The binder covers a largely hydrophobic surface on an alpha/beta hydrolase fold protein from Mycobacteroides abscessus, made up of an exposed strand edge, a long loop and the neighbouring helices.

Target sequence: MTRWLLLRGLSREKRHREQFPQIREHTILAQTANNPDLDLDALARRWAQYLQSQRPSSAGVVRQIAAAVTFRMPRHIDTPLLILTALRDRIVSSSASHAIATRYGGPIAVHPTAGHDIPLDDGARIAEQVKQWIG

Starting binder sequence: FPPGTRVEVRSANYIVDDGDGPILAQVFRIRLEYPDGRVRRRLVAGFSRPDPPQVLAEQAADYRRRLLQ

Predicted complex (target, then binder):
Amino acid sequence: MTRWLLLRGLSREKRHREQFPQIREHTILAQTANNPDLDLDALARRWAQYLQSQRPSSAGVVRQIAAAVTFRMPRHIDTPLLILTALRDRIVSSSASHAIATRYGGPIAVHPTAGHDIPLDDGARIAEQVKQWIG
Amino acid sequence: FPPGTRVEVRSANYIVDDGDGPILAQVFRIRLEYPDGRVRRRLVAGFSRPDPPQVLAEQAADYRRRLLQ
Repeated sequence: MTRWLLLRGLSREKRHREQFPQIREHTILAQTANNPDLDLDALARRWAQYLQSQRPSSAGVVRQIAAAVTFRMPRHIDTPLLILTALRDRIVSSSASHAIATRYGGPIAVHPTAGHDIPLDDGARIAEQVKQWIG
Repeated sequence: FPPGTRVEVRSANYIVDDGDGPILAQVFRIRLEYPDGRVRRRLVAGFSRPDPPQVLAEQAADYRRRLLQ
């Protein structure tokens, strides 16, 4: 917890922090999104604003905790699971998606051109595939 | 879906262990309540980075909107 409090104490870096989140989000989106029609600058700006809209004194700590707040998937899942994967994903190989699908027994929906962020690249197609899968 | 179906979508990051180490996944938890009262639950997983809660909520709302279209 002490390192979170130290981050709150760096108020003189507010301008750098605001610029860093937008640049960081844009850089990540450039690696994870393949749709050329996306306005990555507008998306990066909006998503960076979400990080900055939290309370100033706890914003850094809450953002770090929220980014680290993850649940561990149970070893056994009774709820039907669909795995999304993209052939052009530059971050994670589709072999990892196949391994997870094999472990939990779920089908895979493959997107031929999307990047790592499939719903961002082609949310309409994925939503349609999910609707057909749910039935 | 039949008219009147209610759809709830929540998104969260999950750690999934595939035997070769932990992988971070984004999981959409979908709950459908059909007009006759039946309830179905579904999970849709993709690989993701840890996102702030507001981004997760926005993505869940967008997913819900598209499922209802």

The 69-residue minibinder pairs its first strand with the target loop around Phe71 and its third strand with the target's Pro80 to Leu84, while its helix rests against target helices. All structures and effects described here are computed predictions, assessed at the interface, rather than measurements.

The first design puts phenylalanine in place of Gly46, a third-strand residue that grazes the target's Leu84, and arginine in place of helix residue Gln54, which rests on the target's Tyr50. The modelled interaction is essentially unchanged, and neither swap is kept. Phe46 meets the target's Leu84 and Pro119, and Arg54 stays on Tyr50, so extra contact need not bring a net gain.

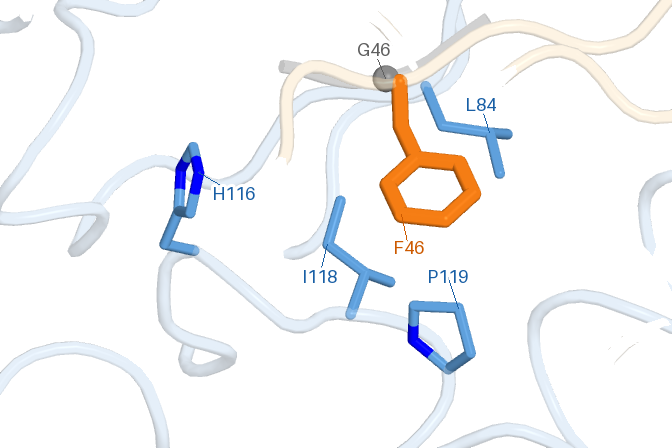
Phenylalanine (orange) in place of Gly46 (gray), with target residues Leu84, His116, Ile118 and Pro119 in blue. In every panel, a dashed line is a polar contact in that particular model; the text goes by what most predictions agree on, which may be fewer bonds.

Next comes glutamine in place of Ile15, a first-strand residue that touches the target's Arg72 and forms backbone hydrogen bonds with Phe71 and Met73. The modelled interaction holds steady, so isoleucine stays. Glutamine lies against the target's Val69 and preserves the backbone bonds, which probably matter more than the side chain.

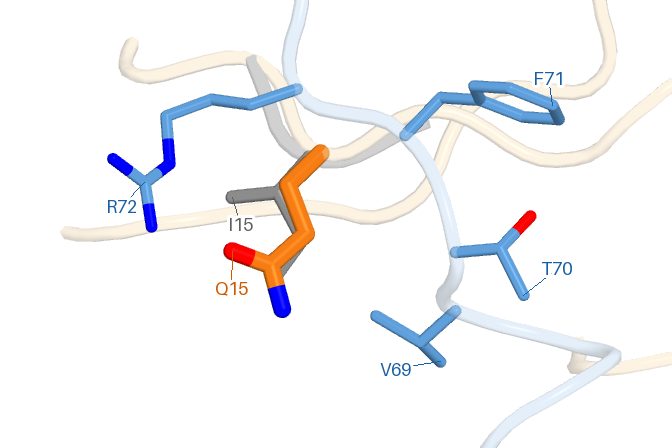
Glutamine in place of Ile15, with the target's Val69 to Arg72.

Proline in place of Arg66 alters the end of the binder's helix, where arginine lies against the target's Gly123, Ala124 and Ala127. The modelled interaction gets much weaker, and the swap is dropped. No reliable bound arrangement is predicted; proline, lacking an amide hydrogen, may disrupt the helix.

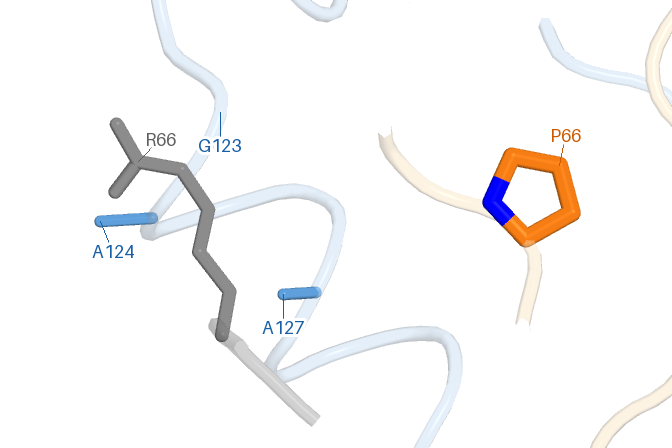
Proline in place of Arg66, overlaid on the earlier design's pose beside the target's Gly123, Ala124 and Ala127.

Methionine in place of Tyr14 removes a first-strand ring that contacts the target's Phe71 and Met73. This makes little difference to the modelled interaction, and the starting sequence remains the best design so far. Methionine reaches the same partners, suggesting that a flexible hydrophobic chain can stand in for the ring.

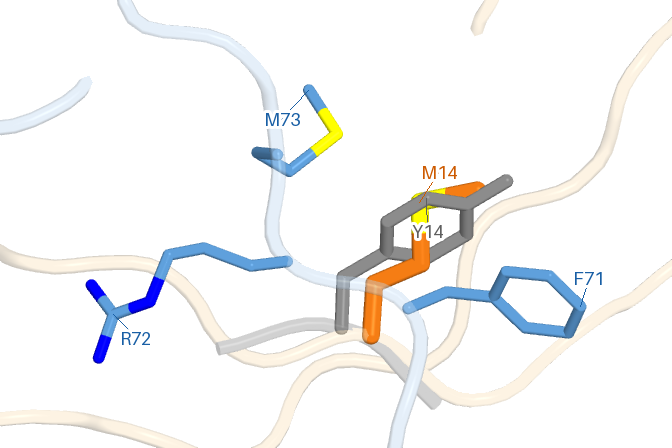
Methionine in place of Tyr14, with the target's Phe71, Arg72 and Met73.

Another design has proline in place of Phe47 and lysine in place of Asp51. In the third strand, Phe47 contacts the target's Val92, Ala96, Ser97 and Ile100, and its backbone bonds to His116; loop residue Asp51 has no consistent partner. The modelled interaction gets much stronger, and both swaps are carried forward. Pro47 touches only Val92 in this model, while Lys51 forms a salt bridge with the target's Asp117. Reversing a negative charge near that aspartate plausibly helps, as might a stiffer backbone, but the two effects cannot be separated.

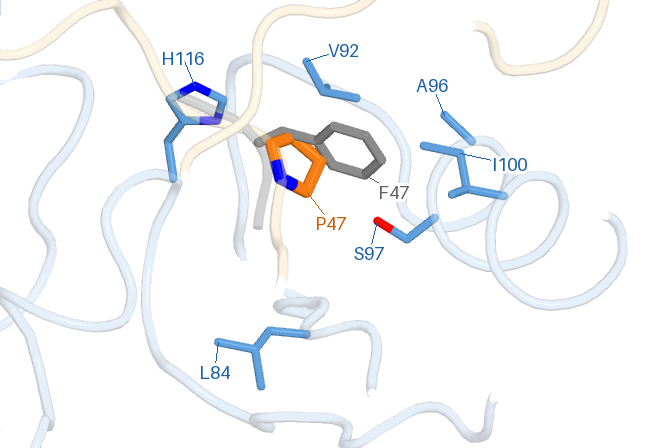
Proline in place of Phe47, with the target's Val92, Ala96, Ser97, Ile100 and His116.

Threonine in place of Asp18 changes a loop residue that now only brushes the target's Ala96, Ala99, Ile100 and Arg103. The modelled interaction strengthens, making this the best design so far. Threonine settles against Ala99 and Ile100, a nonpolar patch that probably suits its methyl group better than a carboxylate.

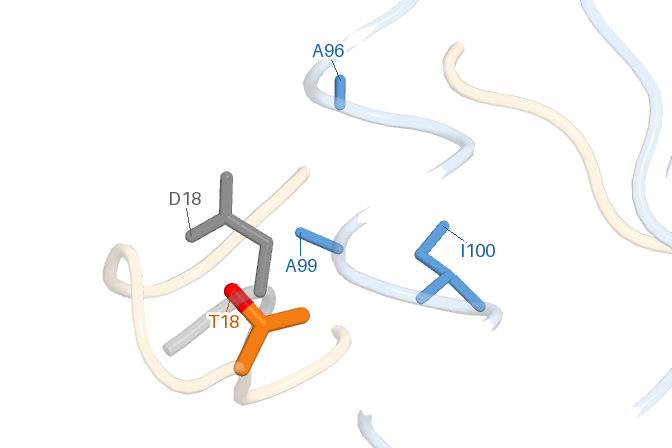
Threonine in place of Asp18, with the target's Ala96, Ala99 and Ile100.

Valine in place of Asp20, a loop residue on the target's Ala99, comes together with aspartate in place of Leu67, a helix residue on the target's Ala127, Val130 and Lys131. With the modelled interaction about level, neither is retained. Val20 scarcely reaches Ala99. Asp67 keeps only Lys131, adding a backbone hydrogen bond that may offset the lost hydrophobic contact.

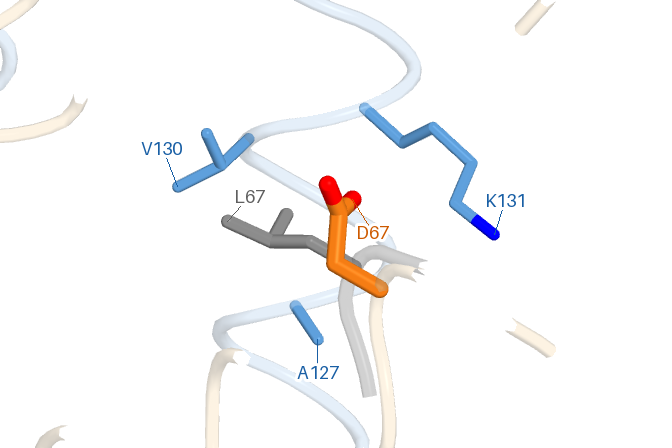
Aspartate in place of Leu67, with the target's Ala127, Val130 and Lys131.

Threonine in place of Arg66 revisits the helix position facing the target's Gly123, Ala124 and Ala127. The modelled interaction hardly moves, and arginine stays. Threonine contacts the target's Ala127 and Glu128. Arginine thus appears dispensable, which points to the backbone as the source of proline's effect.

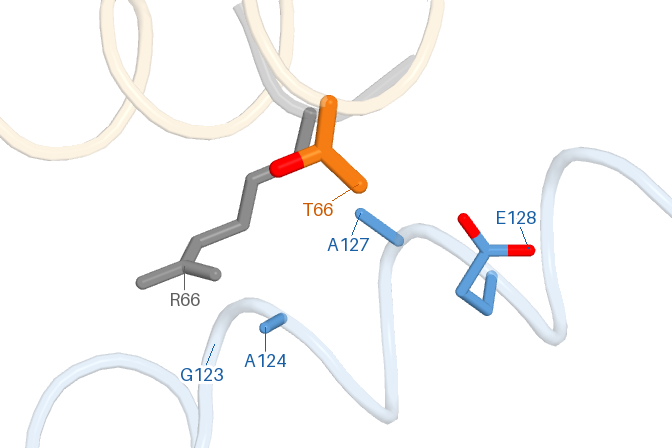
Threonine in place of Arg66, with the target's Gly123, Ala124, Ala127 and Glu128.

One helical turn earlier, leucine in place of Tyr63 replaces a ring lying on the target's Ile126, Ala127 and Val130. The result is a stronger modelled interaction, and leucine is kept. It holds Ile126 and Ala127, while the binder's Ile30 now reaches Val130. The smaller side chain may let these hydrophobic surfaces fit more closely.

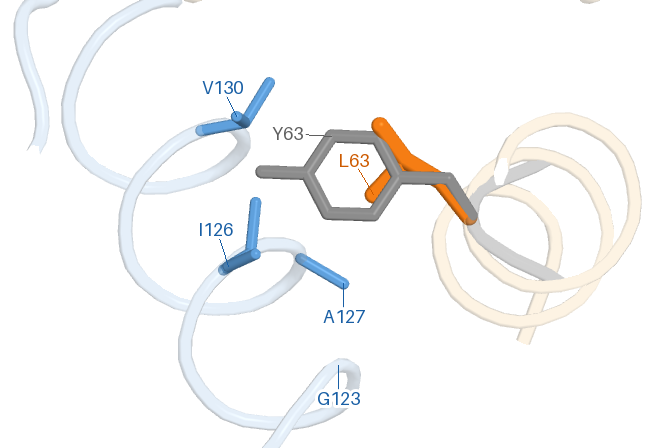
Leucine in place of Tyr63, with the target's Ile126, Ala127 and Val130.

Glutamine in place of Glu58 neutralizes a helix residue that forms a salt bridge with the target's Arg46 and both touches and hydrogen-bonds to Tyr50. The modelled interaction is much the same, so glutamate remains. Glutamine loses the bridge but retains the Tyr50 contacts, suggesting that the charge pair adds little.

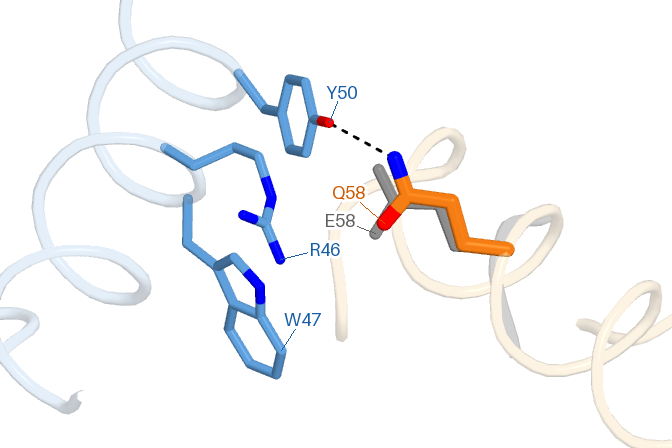
Glutamine in place of Glu58, with the target's Arg46, Trp47 and Tyr50.

In the first strand, leucine goes in place of Asn13, which touches the target's Thr70 and pairs with the backbone of Phe71. No appreciable change in the modelled interaction follows, and the swap is set aside. Leucine makes the same contacts, as expected if this position works mainly through its backbone.

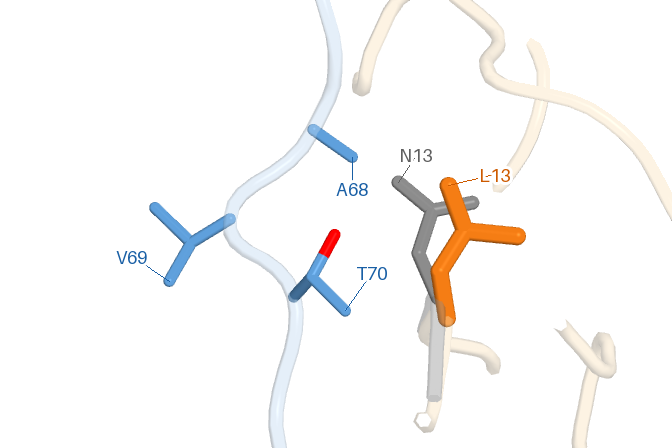
Leucine in place of Asn13, with the target's Ala68, Val69 and Thr70.

Proline in place of Ile15 changes a residue that now rests on the target's Thr70 and still bonds to the backbones of Phe71 and Met73. The modelled interaction becomes far weaker, so isoleucine stays. Proline touches the target's Arg72, but those bonds vanish, as does the one from the binder's Asn13. Since glutamine is tolerated here, the likely cause is that proline cannot donate a backbone hydrogen bond and distorts the pairing.

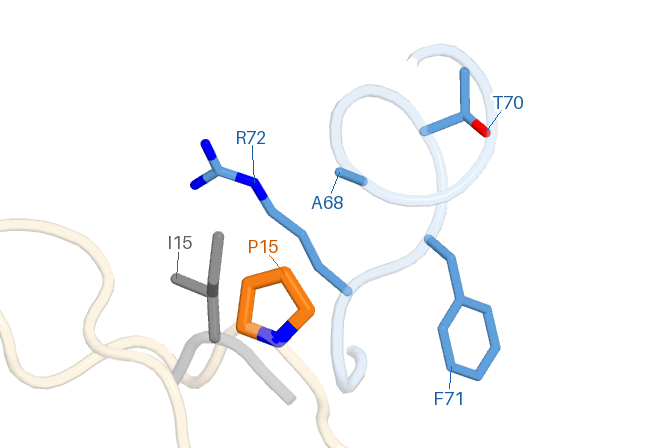
Proline in place of Ile15, with the target's Thr70, Phe71 and Arg72.

A further design combines valine in place of Ile23, a second-strand residue on the target's Ala96 and Ile100, with histidine in place of Leu43, a third-strand residue on the target's Thr79 and Leu81. The modelled interaction stays comparable, and neither swap is adopted. Valine reaches only Ala96. Histidine retains leucine's contacts, including backbone bonds to the target's Pro80 and Leu82, which may explain the tolerance.

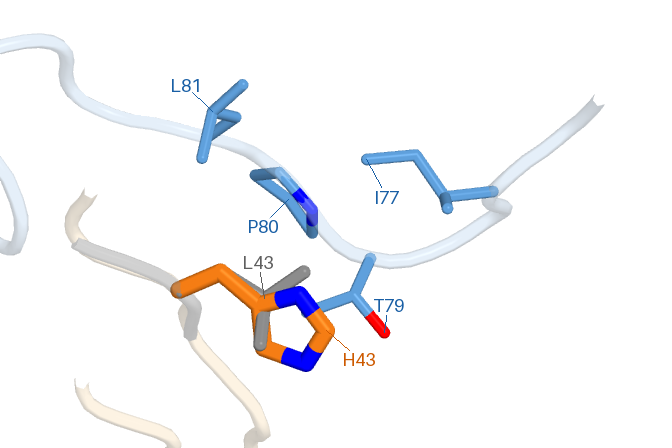
Histidine in place of Leu43, with the target's Thr79, Pro80 and Leu81.

Threonine in place of Ser48 adds a methyl group to a loop residue that just skims the target's His116. This leaves the modelled interaction about where it was, and serine remains. Threonine makes equally little contact, so the added methyl probably has little to pack against.

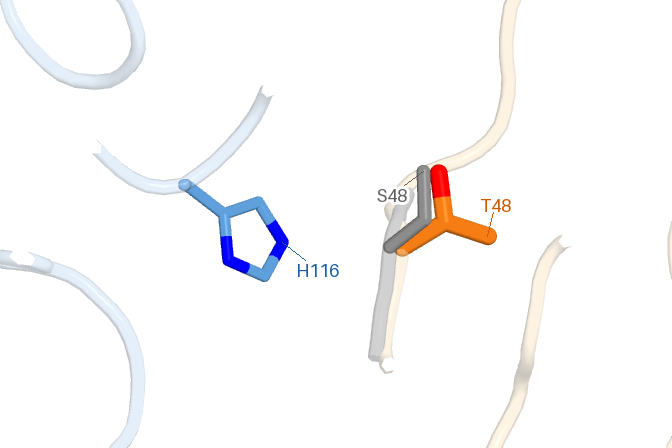
Threonine in place of Ser48, with the target's His116.

Glycine in place of Ala12 removes a first-strand methyl group touching the target's Phe71. The modelled interaction is neither clearly stronger nor weaker, and alanine is retained. Glycine has no lasting contact with the target, implying that the methyl contributes little.

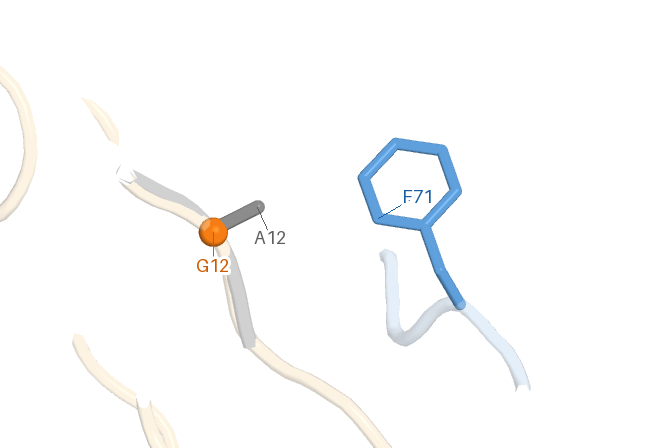
Glycine in place of Ala12, with the target's Phe71.

Phenylalanine in place of Leu32 enlarges a second-strand side chain resting on the target's Ile134. The modelled interaction is similar in strength, so leucine stays. The ring also meets Ile134, but the binder's Phe1 loses that contact and bonds to the backbone of the target's Gly135, so gains and losses may cancel.

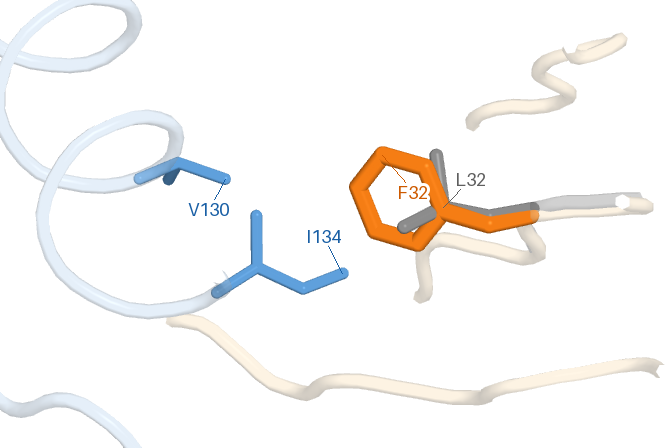
Phenylalanine in place of Leu32, with the target's Val130 and Ile134.

The best design overall carries Thr18, Pro47, Lys51 and Leu63. Its modelled interaction is much stronger than that of the starting design, and its interface is predicted with confidence.

Its sequence is: FPPGTRVEVRSANYIVDTGDGPILAQVFRIRLEYPDGRVRRRLVAGPSRPKPPQVLAEQAADLRRRLLQ

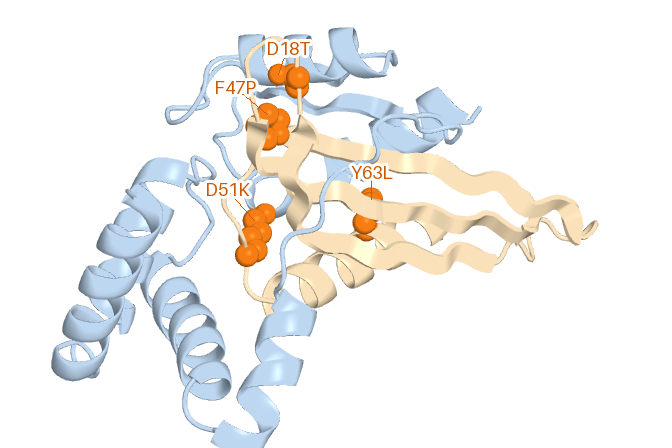
The final complex, with the target pale blue, the binder pale orange and side chains that differ from the start as orange spheres.

Against this target, the predictions favor a binder anchored by backbone pairing: binder positions 13 and 15 with the target's Phe71 and Met73, and positions 43 and 45 with its Pro80, Leu82 and Leu84. Side chains at 13, 15 and 43 can vary, provided the pairing survives.

Around this framework, they favor a small uncharged threonine at binder position 18 against the target's Ala99 and Ile100, and leucine over tyrosine at 63 against its Ile126 and Ala127. Proline at 47, by the target's Val92, and a positive lysine at 51, facing its Asp117, are supported only as a pair. Either hydrophobic side chain tried serves at binder positions 14 and 32, and the charges at 58 and 66 appear optional. The swaps to avoid are prolines at 15 and 66, where the modelled interaction seems to depend on a regular strand or helix.